The target is an EthD domain-containing protein from bacteria: MARALFLVLSNPADGRDDEYNKWYDEVHIRDVCEVPGVVSAQRYQVRPDVPPADVLPADGEAGDGRLPQRHLAVYELDDDPAKVFGEFITRVGDGRLPLSDTLDMSSVVMSVWEPGARWPA

The starting antibody Fv, with heavy (H:) and light (L:) chains each numbered sequentially, is: VH: QVQLQESGGDLVKPGGSLRLSCAASGFYNIDGSMNWVRQAPGKGLEWLSSIEIIKGKKNYADSVKGRFTISRDNAKNSLYLQMNSLRAEDTAVYYCARSKSSDPKRIALHYWGQGTLVTVSS VL: QSALTQPPSASGSPGQSVTISCTGTSSDIGDYNSVSWYQQHPGKAPKLMIYEFNKRRSGVPDRFSGSKSGNTASLTVSGLQAEDEADYFCSSVASSGRIVFGGGTKLTVL

The two are predicted to dock like this:
Amino acid sequence: MARALFLVLSNPADGRDDEYNKWYDEVHIRDVCEVPGVVSAQRYQVRPDVPPADVLPADGEAGDGRLPQRHLAVYELDDDPAKVFGEFITRVGDGRLPLSDTLDMSSVVMSVWEPGARWPA
Amino acid sequence: QVQLQESGGDLVKPGGSLRLSCAASGFYNIDGSMNWVRQAPGKGLEWLSSIEIIKGKKNYADSVKGRFTISRDNAKNSLYLQMNSLRAEDTAVYYCARSKSSDPKRIALHYWGQGTLVTVSS
Amino acid sequence: QSALTQPPSASGSPGQSVTISCTGTSSDIGDYNSVSWYQQHPGKAPKLMIYEFNKRRSGVPDRFSGSKSGNTASLTVSGLQAEDEADYFCSSVASSGRIVFGGGTKLTVL
Repeated sequence: MARALFLVLSNPADGRDDEYNKWYDEVHIRDVCEVPGVVSAQRYQVRPDVPPADVLPADGEAGDGRLPQRHLAVYELDDDPAKVFGEFITRVGDGRLPLSDTLDMSSVVMSVWEPGARWPA
Repeated sequence: QVQLQESGGDLVKPGGSLRLSCAASGFYNIDGSMNWVRQAPGKGLEWLSSIEIIKGKKNYADSVKGRFTISRDNAKNSLYLQMNSLRAEDTAVYYCARSKSSDPKRIALHYWGQGTLVTVSS
Repeated sequence: QSALTQPPSASGSPGQSVTISCTGTSSDIGDYNSVSWYQQHPGKAPKLMIYEFNKRRSGVPDRFSGSKSGNTASLTVSGLQAEDEADYFCSSVASSGRIVFGGGTKLTVL
């Protein structure tokens, strides 16, 4: 019932935010959903004001746990995540899933998450 | 974070073949390249080959071009080095290493495995 | 692969500064290169310390610094400590994306 998730964190190239978001919203999430085993996509944007900076460690501990990426895409998967991820990479590499130059490639971090316990059930 | 684990090092005779593997785990950054680097006993580091993660472009050092082949399996997140026509001078510890960028002005090997020993001896 | 030239050894006393040089042609270091520095303790894999000439890898103490002048890149280790005793390798990147390493420098802490 619960699906595995493919999470992609990224940033736009400097000064290219509007083009990046337009491409992502209008083209990219659909292209990713064409990969067999990807069934939905939801984009999220960071709220840097939550939690407020004044509730973070005050003593200057290295790293406040915040990610450098401001954008998250969440894809639900209904097939083996390794198979789906491998096909995604293959399509990017062979041009069937072209990436915009407005995407800062160095910012991209990807992970796969398996479902755990759910409440309410 | 990113962890790299080499395997497949062995004792082989000159002229023989061997296939090395490198399993990668952790968060996956898609910019960059996977690399093979070797170090002969008591010697320095020698870069051998790379494969770009997205575009799949392969590069080889002249010392191994035509004898070694780099490849990847995207689903297994694994890197391979097929080594043919092995010579005594190929004896070394072989490291898998990862760059976070494919731009020559930014390439550096941020992640390394612990190495696997290949011995080529009669 | 073309070699980058490093001194084979360097030494200093605890608390002092030591500078290790890495010299190549302009095509190795000059217009096209990204110079990095790696530390290697005996029996261990190399560890990236400095990249893009002067950027410290996260977790590397600020007493390690990198610089470049002409065809020479330099690694400076200030406030020398016993654990800094290791081999140090520089690398550069050719325009093709190929990586070239220097011959290495054995740093001894006296």

All structures and effects on binding here come from computation, not experiment.

## Round 1

Problem: The starting design has no reliably modelled position on the target. What follows from editing H:tyrosine 28 to phenylalanine and H:asparagine 29 to histidine in CDR-H1, with H:glutamate 52 to lysine in CDR-H2?

Solution: Predicted binding is improved, and this becomes the parent sequence. H:Phe28 lies against target Phe85, Ile89 and Met110 and forms a backbone hydrogen bond with Met110. H:His29 meets target Val109, while H:Lys52 makes no lasting contact. Phenylalanine plausibly suits this nonpolar patch, but no edit is isolated.

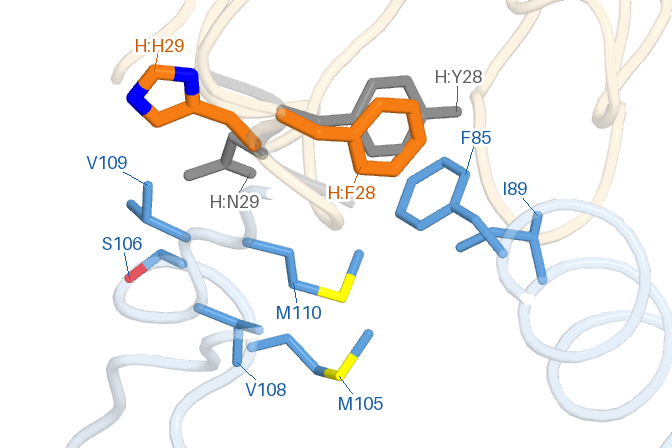
H:Tyr28 to Phe and H:Asn29 to His near target Phe85, Ile89, Val109 and Met110, with old side chains gray, new ones orange and the target blue. Only one of the repeated predictions is pictured each time, with dashes for its possible hydrogen bonds; the description keeps to bonds found in a majority of the models.

## Round 2

Problem: Framework residue L:Tyr51 has no persistent target contact. What does editing L:tyrosine 51 to phenylalanine do?

Solution: Predicted binding is essentially unchanged, so the parent sequence stays. The new ring also makes no lasting contact, and H:Arg106 loses its hydrogen bond to target Ser106 without evident cost.

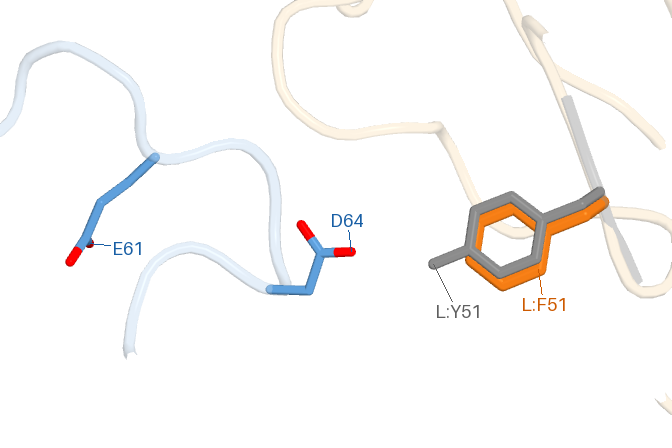
L:Tyr51 to Phe, with target Glu61 and Asp64.

## Round 3

Problem: What if that same ring is removed, by editing L:tyrosine 51 to glycine?

Solution: Computed binding holds about level, and tyrosine stays. Glycine does not engage the target either, suggesting this side chain contributes little to the interface.

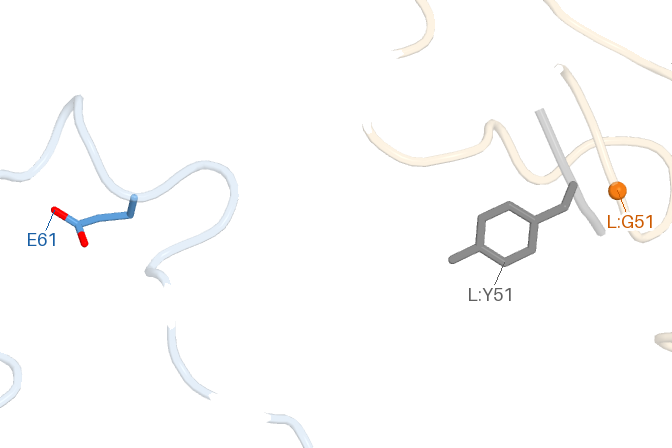
L:Tyr51 to Gly, with target Glu61.

## Round 4

Problem: H:Ile30 rests against target Met105, Val108 and Met110, with a backbone hydrogen bond to Val108. How does H:isoleucine 30 to leucine fare?

Solution: Predicted affinity is higher, and the edit is kept. Leucine has the same partners and hydrogen bond, while H:Ile54 loses contact with target Ile89. The contacts do not explain the gain; branching farther from the backbone may fit this hydrophobic site better.

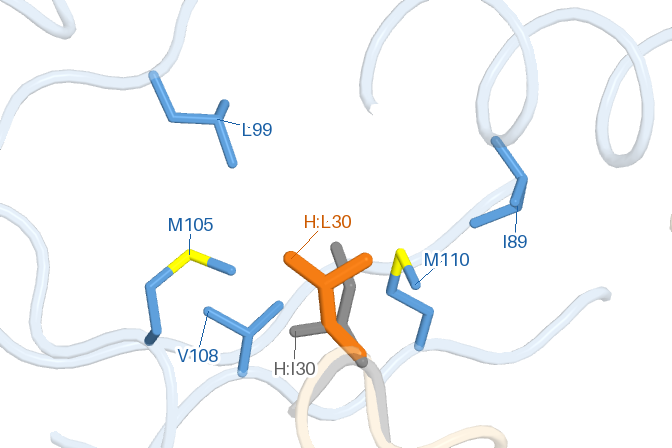
H:Ile30 to Leu among target Met105, Val108 and Met110.

## Round 5

Problem: H:Phe28 contacts target Phe85, Ile89 and Met110, and H:Asp31 contacts target Met105 and Ser106. What comes of H:phenylalanine 28 to tryptophan with H:aspartate 31 to glycine?

Solution: Computed binding goes down sharply, and both edits are dropped. H:Trp28 keeps the backbone bond but loses target Ile89, H:Gly31 only grazes Met105, and H:His29 leaves Val109. An oversized ring, the missing aspartate or both could be responsible.

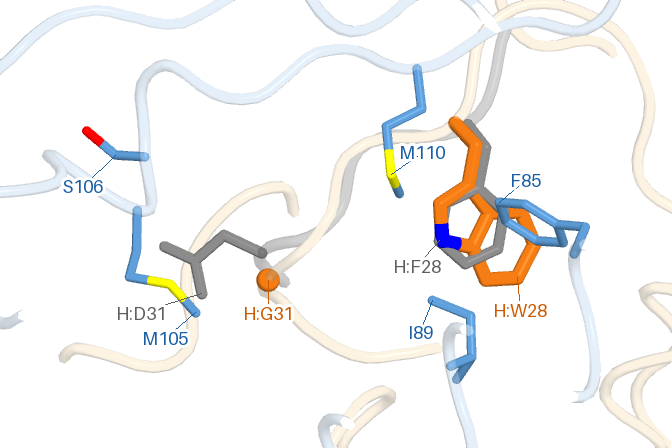
H:Phe28 to Trp and H:Asp31 to Gly near target Phe85, Ile89, Met105, Ser106 and Met110.

## Round 6

Problem: H:Phe27 touches target Val109 and Ser111, H:Phe28 the Phe85–Ile89–Met110 patch, and H:His29 Val109. What happens with H:phenylalanine 27 to tyrosine, H:phenylalanine 28 to isoleucine and H:histidine 29 to tryptophan?

Solution: Predicted binding is about the same, so the parent sequence stands. The new aromatics keep their predecessors' partners. H:Ile28 loses target Ile89 but retains Phe85, Met110 and the backbone bond, suggesting that a sizeable aliphatic residue can serve here, at least with these neighbours.

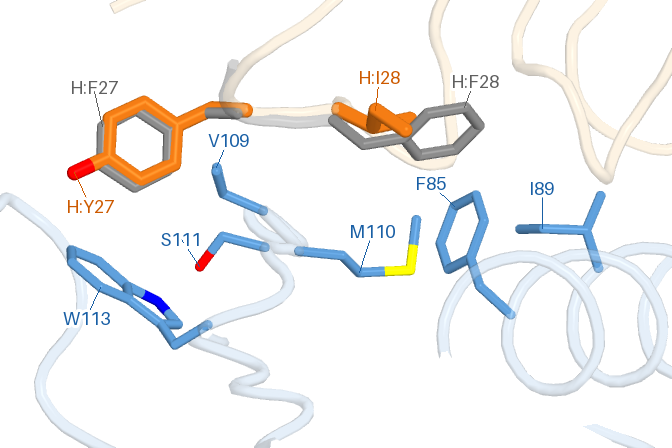
H:Phe27 to Tyr and H:Phe28 to Ile near target Phe85, Val109, Met110 and Ser111.

## Round 7

Problem: H:Gly32, in CDR-H1, has no stable target contact. Does H:glycine 32 to alanine matter?

Solution: Computed binding goes up, and alanine joins the parent sequence. It makes no steady contact either, so the effect is probably indirect, perhaps through restricting the loop's flexibility.

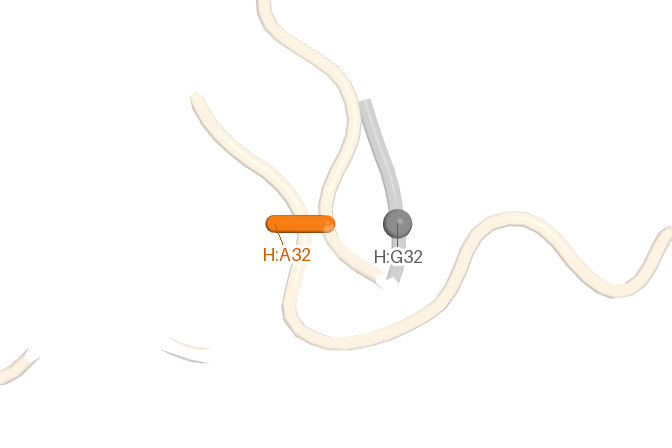
H:Gly32 to Ala, with no target residue near enough to draw.

## Round 8

Problem: H:Phe27 meets target Val109 and Ser111, whereas H:Ile107 in CDR-H3 and L:Arg57 in CDR-L2 have no regular target partners. What results from H:phenylalanine 27 to asparagine, H:isoleucine 107 to leucine and L:arginine 57 to glutamate?

Solution: Predicted binding is improved, and all three carry forward. H:Asn27 touches only target Val109, and the other two still make no lasting contact. The gain is unexplained, but position 27 apparently needs no ring.

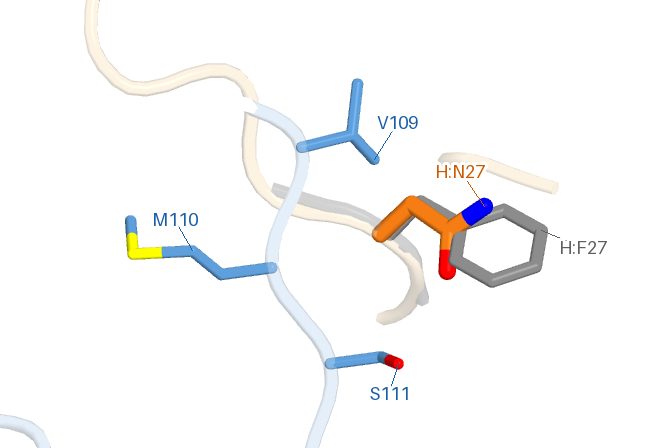
H:Phe27 to Asn beside target Val109, Met110 and Ser111.

## Round 9

Problem: H:Phe28 covers its nonpolar patch, H:Asp31 contacts target Met105 and Ser106, and H:Ser101 brushes Ser106. What about H:phenylalanine 28 to glycine, H:aspartate 31 to threonine and H:serine 101 to glycine?

Solution: Predicted affinity is far lower, and the edits are discarded. The antibody can no longer be placed with confidence. Losing the ring is a plausible cause, though the other edits may contribute.

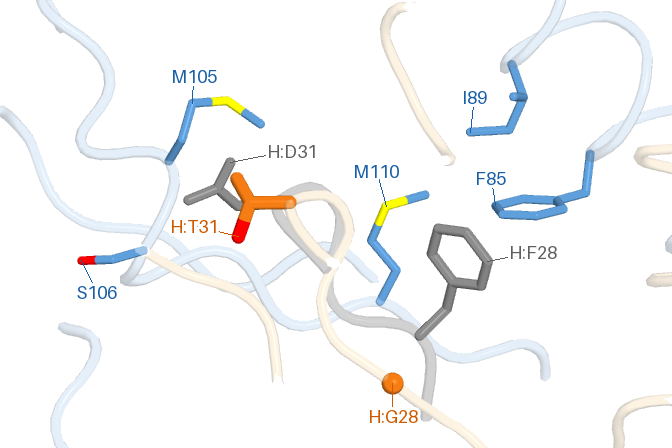
H:Phe28 to Gly and H:Asp31 to Thr near target Phe85, Ile89, Met105, Ser106 and Met110.

## Round 10

Problem: In CDR-H2, H:Ile53 grazes target Ile89 and Gly93, while H:Ile54 lies against Val92 and Met105. What is the effect of H:isoleucine 53 to serine with H:isoleucine 54 to threonine?

Solution: Computed binding hardly moves, and both isoleucines remain. H:Ser53 still brushes target Ile89, and H:Thr54 keeps only Val92. Tolerance of smaller, polar residues suggests these contacts are secondary.

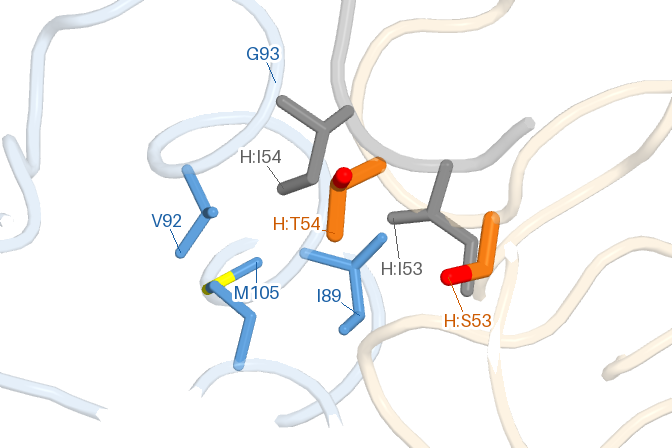
H:Ile53 to Ser and H:Ile54 to Thr near target Ile89, Val92, Gly93 and Met105.

## Round 11

Problem: H:Phe28 combines contacts to target Phe85, Ile89 and Met110 with a backbone bond to Met110. What does H:phenylalanine 28 to proline do alone?

Solution: Predicted binding is greatly reduced, so phenylalanine stays. No dependable bound arrangement emerges. Proline lacks both the aromatic ring and a backbone NH, and it constrains the chain, so it probably disrupts packing and pairing with the target strand.

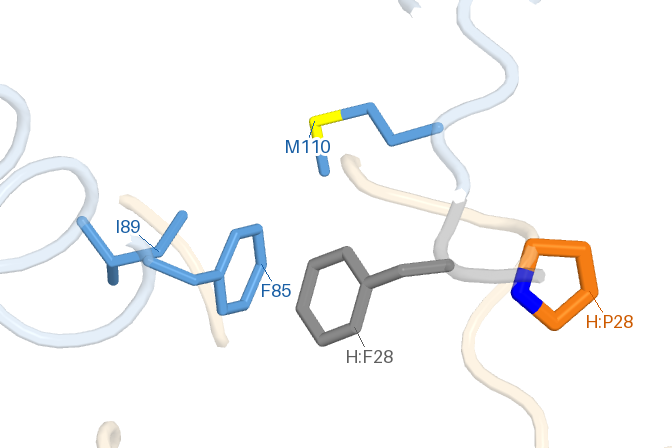
H:Phe28 to Pro near target Phe85, Ile89 and Met110.

## Round 12

Problem: H:Leu30 contacts target Met105, Val108 and Met110 and bonds to the Val108 backbone. What follows from H:leucine 30 to glycine?

Solution: Computed binding goes down steeply, and leucine is retained. The hydrogen bond survives, but the packing disappears. Backbone pairing thus seems insufficient without a side chain filling this site.

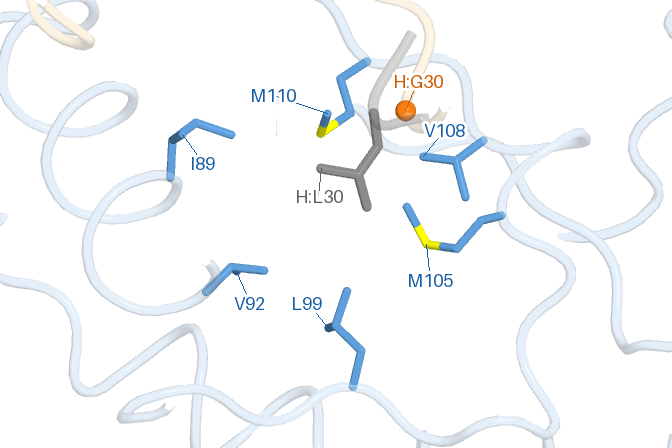
H:Leu30 to Gly among target Met105, Val108 and Met110.

## Round 13

Problem: H:Leu30 occupies that same site, H:Asp31 meets target Met105 and Ser106, and H:Ser101 skims Ser106. How do H:leucine 30 to phenylalanine, H:aspartate 31 to glutamine and H:serine 101 to glycine fare?

Solution: Predicted affinity is much lower, leaving the parent sequence in place. The modelled placement becomes uncertain. Phenylalanine may be too bulky, but the other two positions also changed in round 9, so the cause is unresolved.

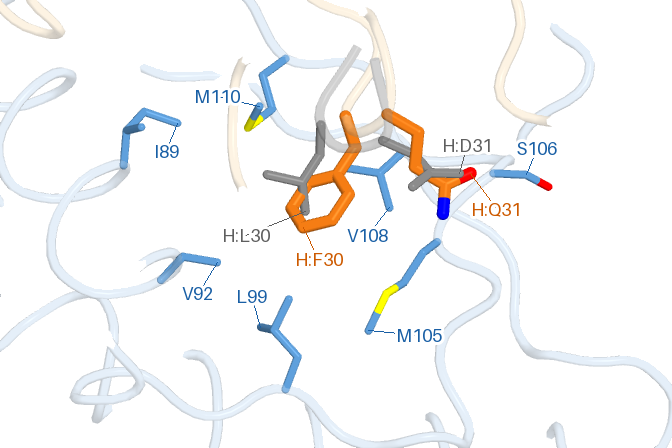
H:Leu30 to Phe and H:Asp31 to Gln near target Met105, Ser106, Val108 and Met110.

## Round 14

Problem: H:Lys55 forms a backbone hydrogen bond with target Gly93, and H:Ser101 lightly touches Ser106. What comes of H:lysine 55 to isoleucine with H:serine 101 to valine?

Solution: Predicted binding is effectively unchanged, and neither edit is kept. H:Ile55 loses the bond, while H:Val101 sits more fully against target Ser106. These effects may cancel, or both may be small.

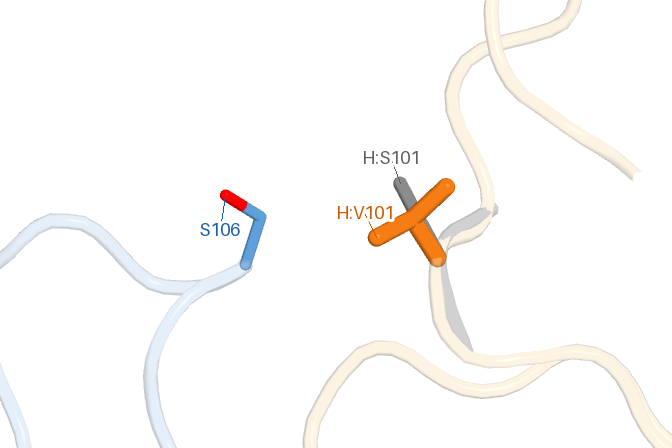
H:Ser101 to Val beside target Ser106.

## Round 15

Problem: H:Phe28 spans target Phe85, Ile89 and Met110, H:Ile53 grazes Ile89 and Gly93, and H:Arg106 hydrogen-bonds to Ser106. What happens with H:phenylalanine 28 to valine, H:isoleucine 53 to threonine and H:arginine 106 to glutamate?

Solution: Predicted binding is reduced, and the parent sequence stays. H:Val28 keeps only target Met110, backbone bond included. H:Thr53 brushes Ile89, H:Glu106 merely grazes Ser106, and H:Asn27 gains a hydrogen bond to Ser111. Valine's short reach is a likely cause, since rounds 2 and 10 tolerate losing the arginine's bond and shrinking H:Ile53, though the charge reversal could also matter.

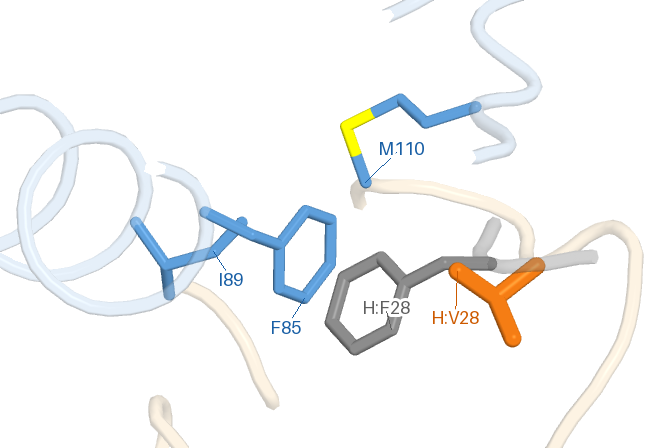
H:Phe28 to Val near target Phe85, Ile89 and Met110.

## Round 16

Problem: H:Asn27 touches target Val109, and H:Lys58 in CDR-H2 has no steady partner on the target. What results from H:asparagine 27 to aspartate with H:lysine 58 to isoleucine?

Solution: Computed binding goes up, and both edits are kept. H:Asp27 still meets target Val109, H:Ile58 makes no lasting contact, and H:Leu30 now also reaches Val92. That extra hydrophobic contact may help, but neither edit can be credited alone.

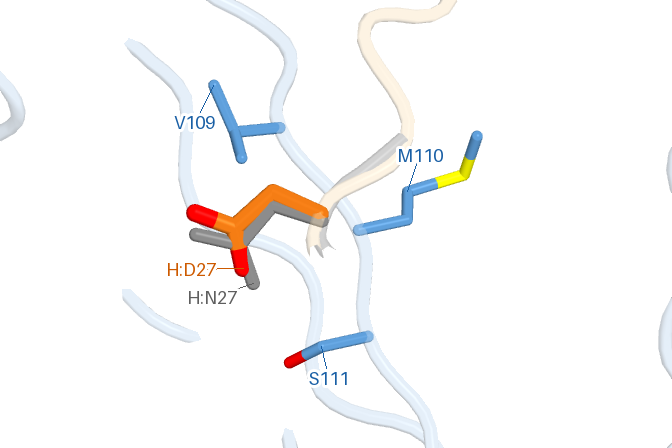
H:Asn27 to Asp beside target Val109, Met110 and Ser111.

## What the predictions favor

Round 16 gives the best design, with a confidently modelled interface and far higher predicted affinity than the start: VH: QVQLQESGGDLVKPGGSLRLSCAASGDFHLDASMNWVRQAPGKGLEWLSSIKIIKGKINYADSVKGRFTISRDNAKNSLYLQMNSLRAEDTAVYYCARSKSSDPKRLALHYWGQGTLVTVSS VL: QSALTQPPSASGSPGQSVTISCTGTSSDIGDYNSVSWYQQHPGKAPKLMIYEFNKRESGVPDRFSGSKSGNTASLTVSGLQAEDEADYFCSSVASSGRIVFGGGTKLTVL

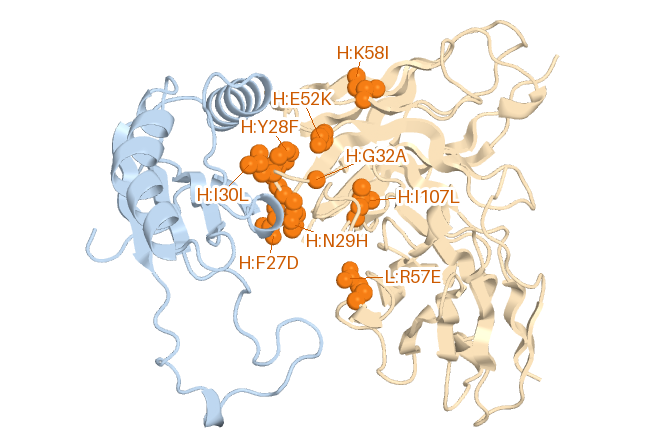
The final complex, with the target pale blue, the antibody pale orange and side chains that differ from the start as orange spheres.

The predictions favor a CDR-H1 that pairs its backbone with the target at Val108 and Met110 and supplies two hydrophobic anchors. Position H:28 suits phenylalanine, reaching target Phe85, Ile89 and Met110, with isoleucine tolerated in one combination. Position H:30 prefers leucine, against target Val92, Met105, Val108 and Met110. Alanine is favored over glycine at H:32.

Positions H:27 and H:29, beside target Val109, accept varied side chains. H:Ile53, H:Ile54, H:Lys55 and H:Arg106 appear to add secondary contacts. Framework H:Asn74, never edited, touches target Gly86 and Ile89 and hydrogen-bonds to Thr90, while the light chain makes no steady contact.

The clearest things to avoid are proline at H:28 and glycine at H:30. Glycine, valine or tryptophan at H:28, phenylalanine at H:30, glycine at H:101 and replacements of H:Asp31 all accompany lower predicted affinity, though only in combined edits.